# Fitting an antibody to a MerR-type helix-turn-helix protein

How does an antibody hold a surface where greasy side chains, charges and exposed backbone lie side by side? It has to cover the nonpolar patches without leaving the polar groups short of partners. That was the problem posed by this site, a few helices and a short loop on a bacterial HTH merR-type domain-containing protein.

The target sequence: MMADGTLITIREIVKRHNVTSFTVNHYTDIGLLNVVSKKKNVRLYDASEVKERLKRIVELKDQGYPLRLIRMELLKG

The starting antibody Fv: VH: QVQLQQSGAELSKPGASVKMSCKASGYSSDKFAMHWIKQRPGQGLEWIGYIPTSIGVAEYNQNFKDKATLTADKSSSTAYMELSSLTSEDSAVYYCARAYKGVYYWGQGTTLTVSS VL: DIQLTQSPSSLAVSAGDNVTMSCKSSQSLYNRDYGRDVLAWYQQKPGQSPKLLIYWASTRYSGVPDRFTGSGSGTDFTLTISRVQVEDLAIYYCHQYDGTWTFGGGTKLEIK

The two are predicted to dock like this:
């Protein structure tokens, strides 16, 4: 997967992907989403990377994986 | 058309072990968690544990950790449960269950009878 | 450990009646990652495997008649069956499925 350089905020992630800000912050805290930079205390994420990672997370949730196991699956490899 | 097919009925003696299977078909992914559930005649549902196929390490209800062993074969989409040191208390119907698109589907059940 | 307590343990009603049964959890079932209560209701008829009725506390599974309604949140949940039919004779179980699983003890519904 290739980063395209488009940076988005948590607010835009919430709008685009129909997730909560709590979810985005939680996924960031446990390493599932990566902050690329900060501007004036606003976290910025790579749009492509967020899209791909959230897709993989949804696929595993659909197969019955709890978040702990999703983290193990996606971060080990 | 998703389906879970469980192995046939088992008749066993006290002290023996038995291994039963649950084969998934019609699913789009070989990465899944298979749950196992026990139901004694006239009793409720009791969760045994689950095994995620990609990790291969099961998690158990504490009451079953010395009774059940869960394994899985990712390439054949089949999960297994072995019950050891059988007693009459192990006589039950055993179900497997797996998520498909966020909803759990159940197998038809395997009946185990442990006769003294 | 999450415990689920169902009540009543059994009830008998006439066809056409409305019935309500309760499932109470020892701790909140709200999962902030899903934004939902991780609670399902199952119907089990004699000799059959459990059948899913309701998930996410109130979402009816495909093909389930609209006379089955799930409600509640947090620790208190209710299954309502309106205009009960003879075919609704079953035991009903609530189910917590957030990672590890818990089942309630069941409510047996009999039709006179």
């Amino acid at each position: 997967m290739m980063a395209d350089g488009t940076l988005i905020t948590i607010r835009e992630i919430v709008k685009r992907h129909n997730v909560t800000s709590f979810t985005v912050n939680h996924y960031t805290d446990i390493g599932l989403l990566n902050v690329v930079s900060k501007k004036k205390n606003v976290r910025l994420y790579d749009a492509s990377e967020v899209k791909e990672r959230l897709k993989r997370i949804v696929e595993l949730k659909d197969q019955g994986y709890p978040l702990r196991l999703i983290r193990m699956e996606l971060l080990k490899g | 058309q998703v389906q879970l097919q469980q192995s046939g009925a088992e008749l066993s003696k006290p002290g023996a072990s038995v291994k039963m299977s649950c084969k998934a078909s019609g699913y789009s992914s070989d990465k899944f968690a298979m749950h196992w559930i026990k139901q004694r005649p006239g009793q409720g549902l009791e969760w045994i544990g689950y095994i995620p196929t990609s990790i291969g390490v099961a998690e158990y209800n504490q009451n079953f950790k010395d009774k059940a062993t869960l394994t899985a074969d990712k390439s054949s989409s089949t999960a297994y449960m072995e019950l050891s040191s059988l007693t009459s208390e192990d006589s039950a119907v055993y179900y497997c269950a797996r998520a498909y698109k966020g909803v759990y589907y159940w197998g038809q059940g395997t009946t185990l009878t442990v006769s003294s | 450990d999450i415990q689920l307590t169902q009540s009543p343990s059994s009830l008998a009603v006439s066809a056409g009646d409305n019935v309500t049964m309760s499932c109470k959890s020892s701790q909140s079932l709200y999962n902030r990652d899903y934004g939902r209560d991780v609670l399902a209701w199952y119907q089990q008829k004699p000799g059959q495997s459990p059948k899913l009725l309701i998930y996410w506390a109130s979402t009816r599974y495909s093909g389930v008649p609209d006379r089955f309604t799930g409600s509640g949140s947090g620790t208190d949940f209710t299954l309502t069956i309106s205009r009960v039919q003879v075919e609704d004779l079953a035991i009903y179980y609530c189910h917590q499925y957030d990672g590890t699983w818990t089942f309630g003890g069941g409510t047996k519904l009999e039709i006179k």

The structures were modeled, and every effect on binding is likewise a prediction, with nothing measured. Numbering is sequential along each chain. Antibody residues are labeled VH or VL, and each design was compared with the baseline, the best one up to that point.

At the start, VH lay over the target's 60–73 stretch, with salt bridges from VH K31 to E73 and from VH E59 to R68. The first loop of VL reached the target's F22, Y27 and K61.

## VH I55→L / VL D33→Y

This pair was predicted to be deleterious. In CDR-H2, VH L55 covered the target's L69 and M72 just as isoleucine had. In CDR-L1, VL D33 had rested against the target's Y27, and tyrosine added L67 and a hydrogen bond to H26. However, the backbone hydrogen bond from VH G102 to the target's D62 disappeared, which may have offset those gains.

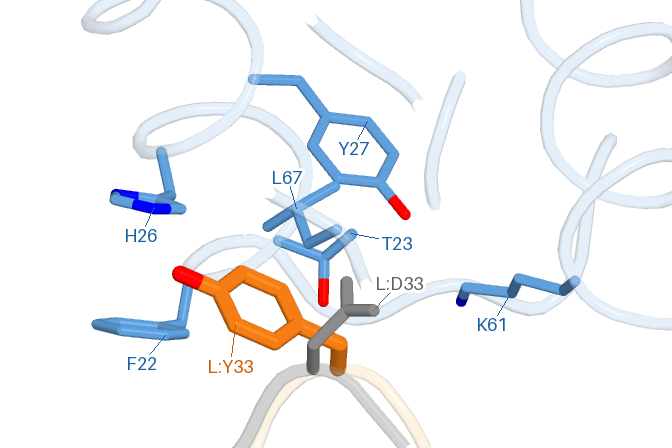
VL D33→Y is shown with the old side chain gray, the new one orange, and the target's F22, T23, H26, Y27, K61 and L67 blue. These views use one predicted model apiece and draw its polar contacts as dashes; some don't hold up in repeat predictions, and the text doesn't count them.

## VH F32→Y / VL D33→Y

Predicted affinity fell with these two tyrosines. VH F32, in CDR-H1, had only grazed the target's Q63 and Y65, while VL D33 had met its Y27. The new complex could not be modeled reliably, so no contacts explained the result.

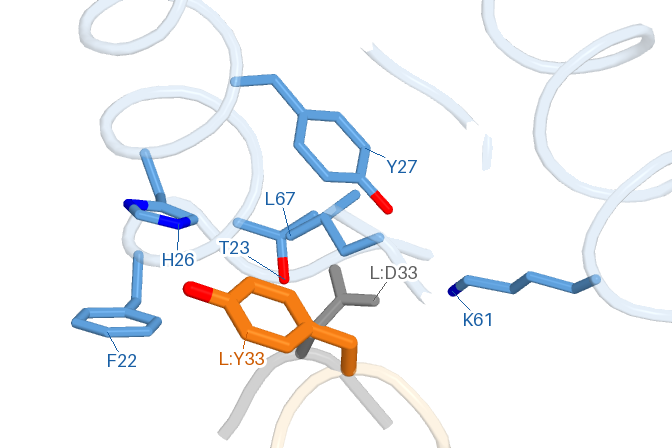
VL D33→Y appears with the target's F22, T23, H26, Y27, K61 and L67.

## VH A33→L / VL Y34→D

These changes were predicted to be beneficial, and both entered the baseline. VH A33 had hardly reached the target's loop, whereas leucine settled against G64, Y65 and the nearby L69. VL Y34 had leaned on the target's K61, and aspartate formed a salt bridge with it, although VL D33 lost touch with Y27. Filling a nonpolar gap and pairing a charge were both plausible gains, but their shares could not be separated.

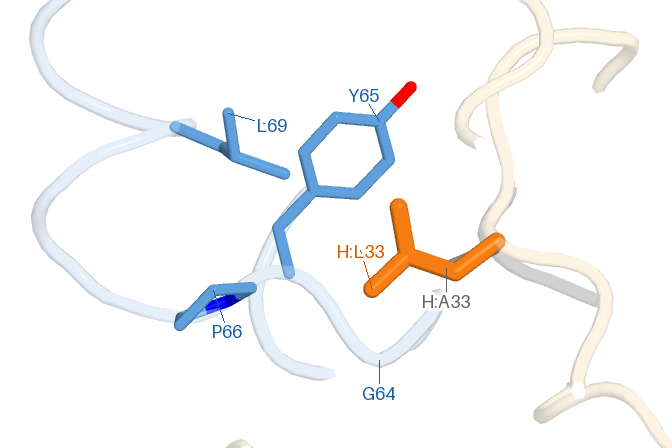
VH A33→L is drawn beside the target's G64, Y65, P66 and L69.

## VH F32→Y / VL V38→Y

Predicted affinity rose with this combination, which became the baseline. VH residue 32 made a backbone hydrogen bond to the target's Y65 before and after, and VL residue 38 had no lasting target contact in either form. The visible gain lay elsewhere: VL D33 now met the target's T23 and hydrogen-bonded to H26. One or both tyrosines may have helped indirectly by positioning the loops.

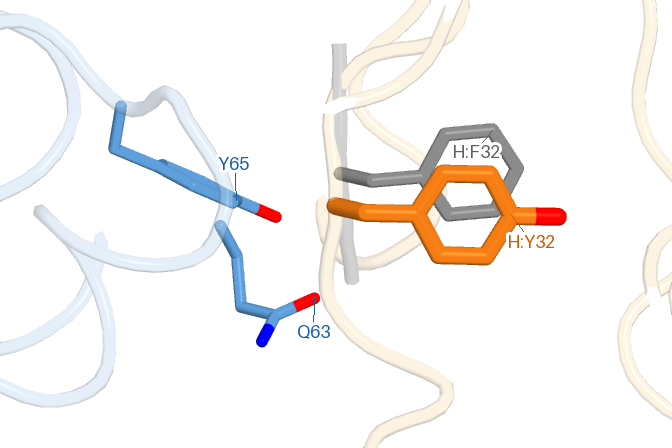
VH F32→Y is shown near the target's Q63 and Y65.

## VH K31→F / VH A99→L

The two hydrophobic changes were predicted to be deleterious. VH F31 lay against the target's L60, Y65 and E73, but gave up lysine's salt bridge to E73. In CDR-H3, VH residue 99 shifted from the target's Q63 to G64. VH S29 also left Q63, and VH G102 lost its bond to D62. The extra nonpolar surface apparently did not repay the polar losses.

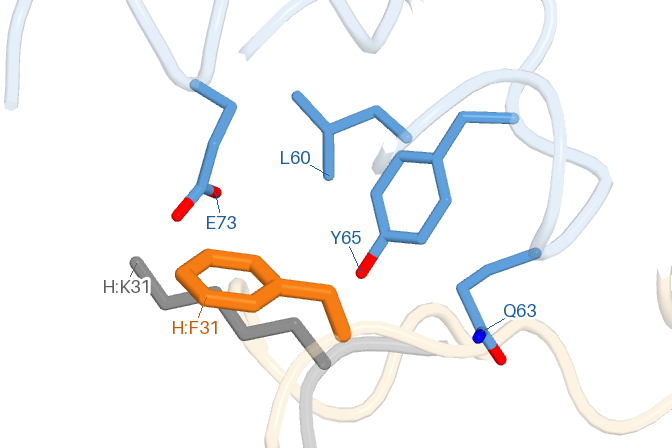
VH K31→F appears with the target's L60, Q63, Y65 and E73.

## VH L33→F / VH Y104→H

Here predicted affinity fell sharply. VH F33 kept the target's Y65 and L69 but exchanged G64 for P66, while VH residue 104 lost its faint touch on G64. VH A99 left the target's Q63, and VH G102 lost its bond to D62. A rigid ring may have fitted less well than leucine, though the histidine could also have been responsible.

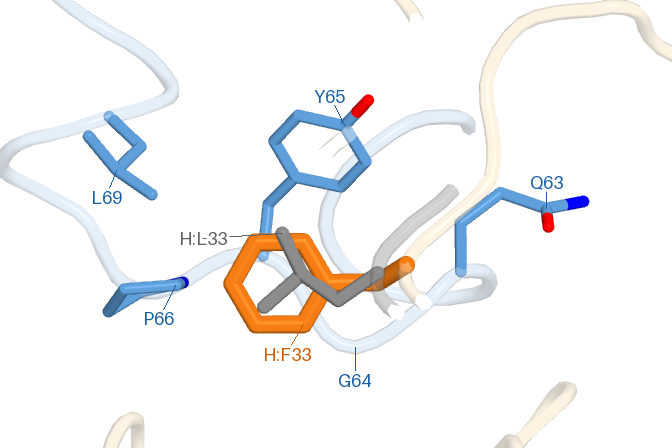
VH L33→F is drawn with the target's Q63, G64, Y65, P66 and L69.

## VH Y32→F / VL R32→P

This design was predicted to be deleterious. Both positions kept their contacts, VH 32 with the target's Y65 and VL 32 with its F22. Yet the neighboring VL D33 lost its hydrogen bonds to the target's T23 and H26. Proline restricts the backbone and may have reshaped CDR-L1, but removing the VH hydroxyl could also have mattered.

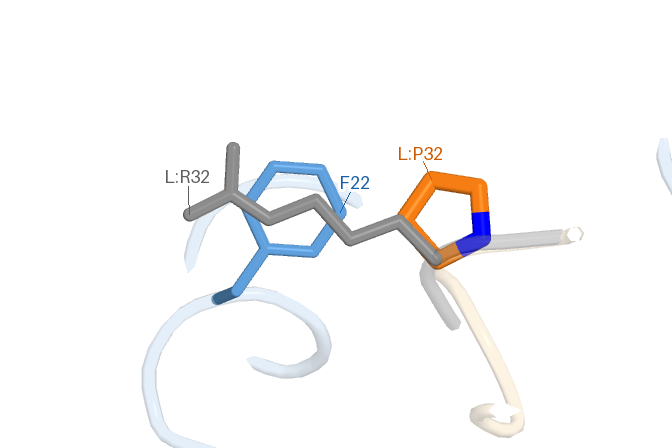
VL R32→P is shown beside the target's F22.

## VH A99→L / VL D33→Y

A large fall in predicted affinity followed these changes. VH L99 again moved from the target's Q63 to G64, and the VH G102 bond to D62 was lost. VL Y33 lay against the target's F22 and H26, but a single backbone hydrogen bond to T23 replaced aspartate's bonds to T23 and H26. Added bulk seemed to disturb two polar contact regions at once.

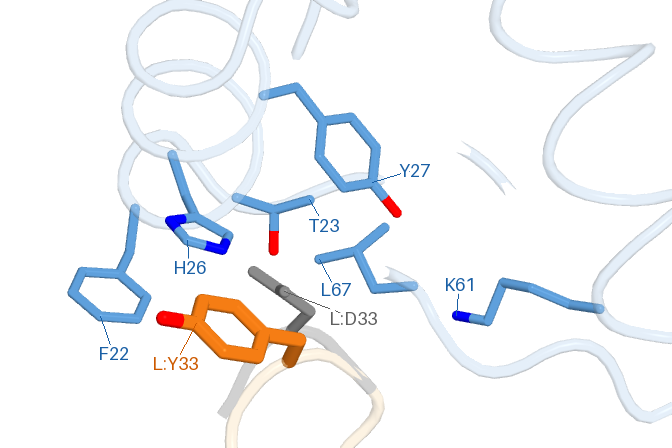
VL D33→Y is pictured with the target's F22, T23, H26, Y27, K61 and L67.

## VH Y100→R / VH Y104→R

Putting two arginines into CDR-H3 was predicted to be deleterious. The tyrosines had only brushed the target's D62 and G64, respectively. VH R100 lay against D62 and Q63 without forming a salt bridge, and VH R104 found no stable partner. Meanwhile VH K101 and G102 both lost their backbone bonds to the target's D62, suggesting that the loop had been displaced.

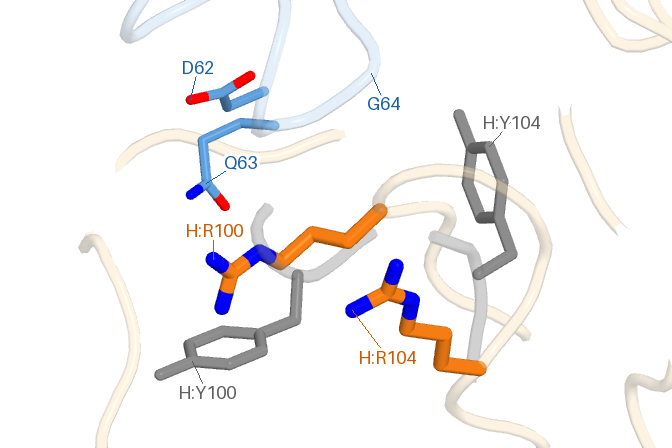
VH Y100→R / VH Y104→R is shown with the target's D62, Q63 and G64.

## VL D33→Y / VL G99→L

Predicted affinity fell steeply for this pair. VL Y33 still hydrogen-bonded to the target's T23, now through backbone, and to H26, and it added F22. In CDR-L3, VL G99 had skimmed the target's P66, while leucine made no persistent contact. The contacts did not explain so large a loss, though glycine's flexibility may have mattered.

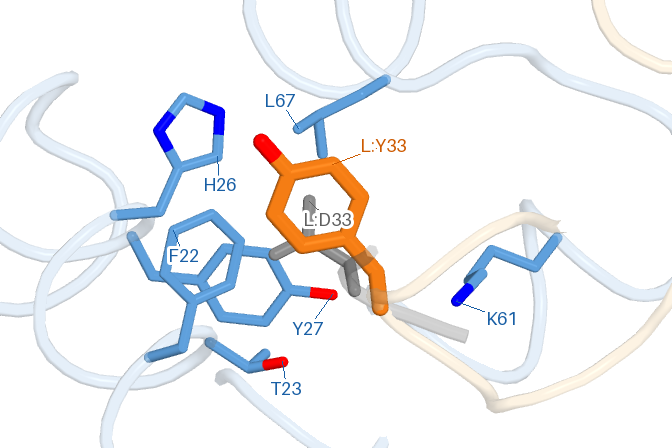
VL D33→Y is drawn alongside the target's F22, T23, H26, Y27, K61 and L67.

## VH L33→H / VL D98→N

These changes were predicted to be strongly deleterious, and no dependable binding arrangement emerged. VH L33 had covered the target's G64, Y65 and L69, whereas VL D98 had no regular partner on the target. A polar histidine might suit that patch poorly, but this remained conjecture.

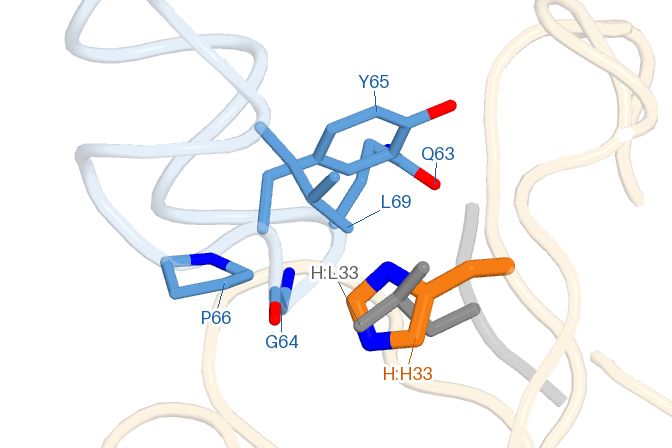
VH L33→H appears with the target's Q63, G64, Y65, P66 and L69.

## VH L33→I / VH Y104→F

This conservative pair was predicted to be neutral, and the baseline stayed. Of leucine's three partners, VH I33 kept only the target's Y65, and VH F104 lost the faint touch on G64. Possibly in compensation, VH I55 picked up the target's L69, and VH Y32 and Y100 reached Q63. The VH G102 bond to D62 vanished here too, so its loss did not always bring a predicted penalty.

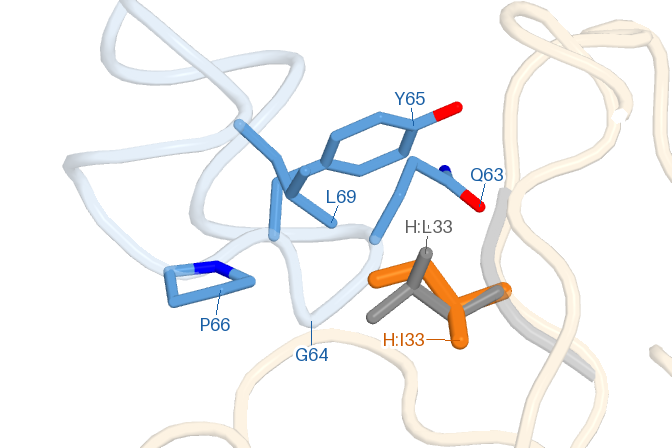
VH L33→I is shown with the target's Q63, G64, Y65, P66 and L69.

## VL D34→Y / VL G99→M

Predicted affinity fell a long way with these changes. VL Y34 touched the target's K61, P66 and L67 and hydrogen-bonded to the backbone of Y65 and L67, while VL M99 reached P66 and R68. But the salt bridge to K61 was gone, as were the VH Y50 hydrogen bond to the target's R68 and contacts with L69 and F22. The larger residues may have made their contacts at the expense of the overall fit.

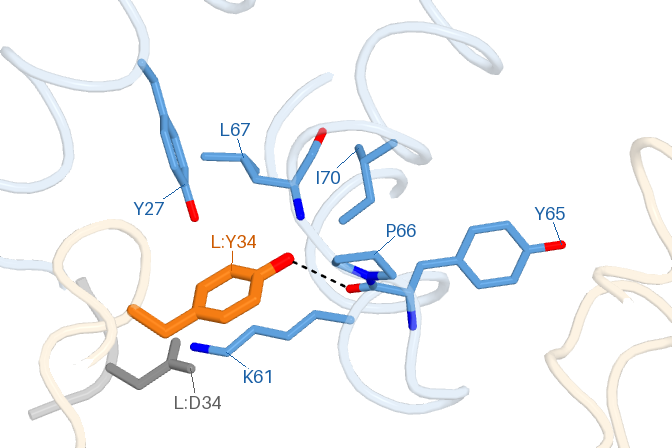
VL D34→Y is drawn with the target's Y27, K61, Y65, P66, L67 and I70.

## VH G102→L / VL D33→E

The effect of this pair was predicted to be deleterious. VH L102 preserved glycine's backbone bond to the target's D62. VL E33 kept the negative charge but lost the target's H26 and held T23 only through a backbone bond, hinting that side-chain length mattered. VH K31 also came near the target's R56, a possible repulsion.

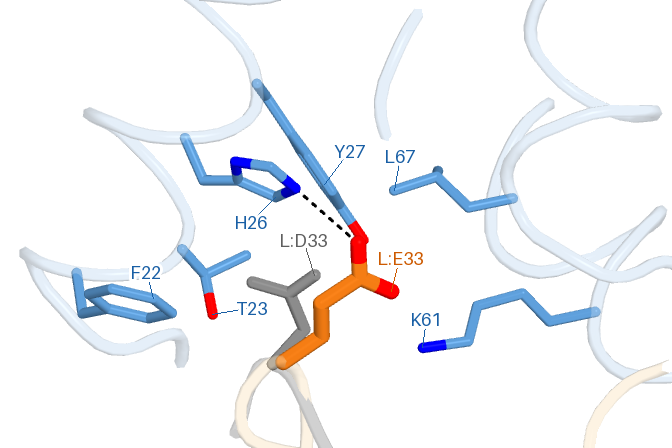
VL D33→E appears with the target's F22, T23, H26, Y27, K61 and L67.

## VH R98→L / VL G99→Y

This combination was predicted to be highly deleterious. VH R98 had hydrogen-bonded to the target's Q63, which a leucine side chain cannot do. VL Y99 pressed against the target's P66 where glycine had scarcely reached, but VH S29 left Q63 and VH L33 left G64. Either the missing bond or the added bulk could have loosened the hold on the loop.

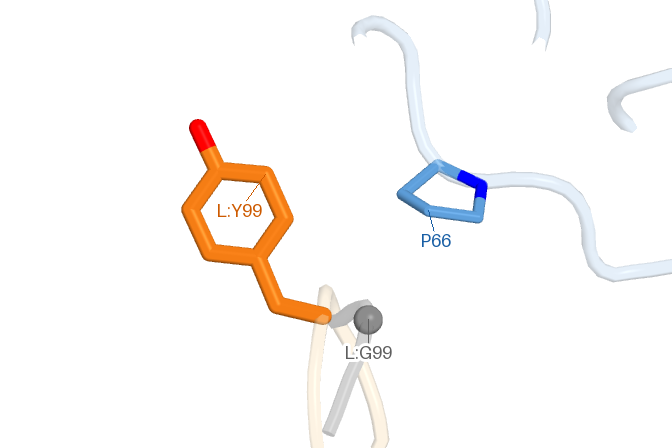
VL G99→Y is shown beside the target's P66.

## VH Y32→K / VL R32→Y

Predicted affinity fell with this exchange. VH K32 retained the backbone bond to the target's Y65, and VL Y32 kept F22 while adding a backbone bond to T23. However, VH S29 and A99 left the target's Q63, and VH L33 left G64. Perhaps the ring at VH 32 had been supporting its neighbors.

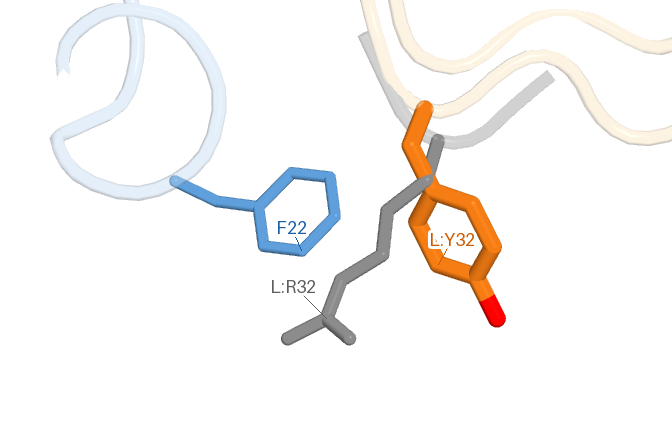
VL R32→Y is drawn next to the target's F22.

## VH Y50→F / VH A99→L

These changes were predicted to be deleterious. In CDR-H2, VH F50 still covered the target's L69 but, lacking a hydroxyl, lost the hydrogen bond to R68. VH L99 kept the target's Q63 and added G64, yet VH P52 left L69. VH G102 lost its bond to D62, as in every design with VH L99, suggesting that leucine crowded the loop.

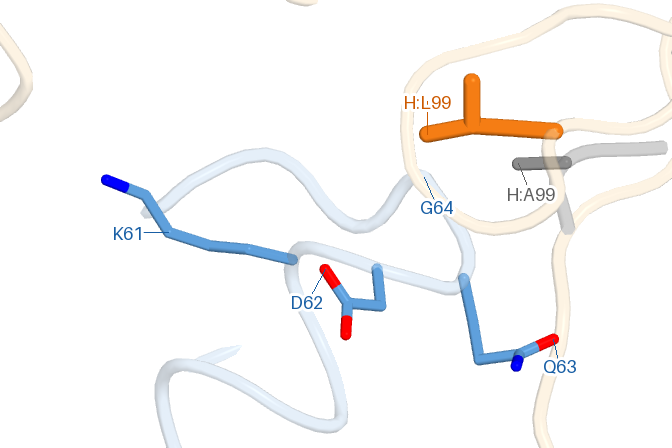
VH A99→L is shown with the target's K61, D62, Q63 and G64.

## What this target wants from a binder

The best design carried VH F32→Y / VH A33→L / VL Y34→D / VL V38→Y. Its predicted affinity was far above that of the start, with moderate confidence in the modeled interface.

Its sequence: VH: QVQLQQSGAELSKPGASVKMSCKASGYSSDKYLMHWIKQRPGQGLEWIGYIPTSIGVAEYNQNFKDKATLTADKSSSTAYMELSSLTSEDSAVYYCARAYKGVYYWGQGTTLTVSS VL: DIQLTQSPSSLAVSAGDNVTMSCKSSQSLYNRDDGRDYLAWYQQKPGQSPKLLIYWASTRYSGVPDRFTGSGSGTDFTLTISRVQVEDLAIYYCHQYDGTWTFGGGTKLEIK

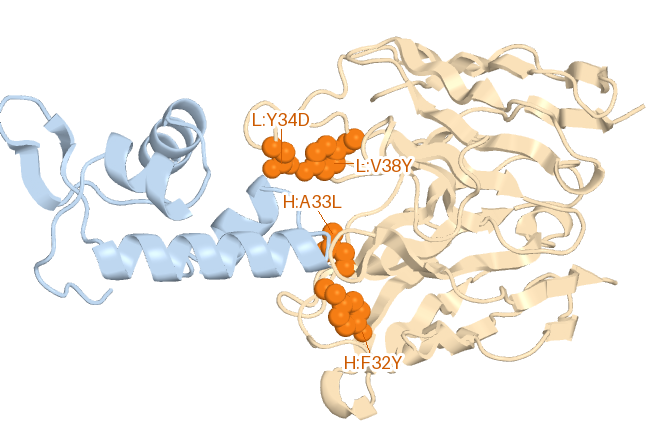
The final complex is shown with the target pale blue, the antibody pale orange, and side chains that differ from the start as orange spheres.

Because changes came in pairs, preferences at single positions remained inferences. The predictions favored an aliphatic side chain at VH 33 against the target's Y65 and L69, with VH Y50, P52 and I55 extending the cover across L69 and M72. They also favored tyrosines at VH 32 and VL 38, probably as indirect support.

Around that core, the favored design paired charges: VL D34 with the target's K61, VH K31 with E73, and VH E59 with R68. Hydrogen bonds ran from VH R98 to the target's Q63, VH Y50 to R68, VH S54 to Y65 and E73, and the short VL D33 to T23 and H26. Small VH A99 accompanied the backbone bonds from CDR-H3 to the target's D62.

The predictions argued against rings at VH 33, tyrosine or glutamate at VL 33, and bulk at VH 99 or VL 99. Above all, they disfavored giving up a salt bridge or hydrogen bond merely to touch more of the target.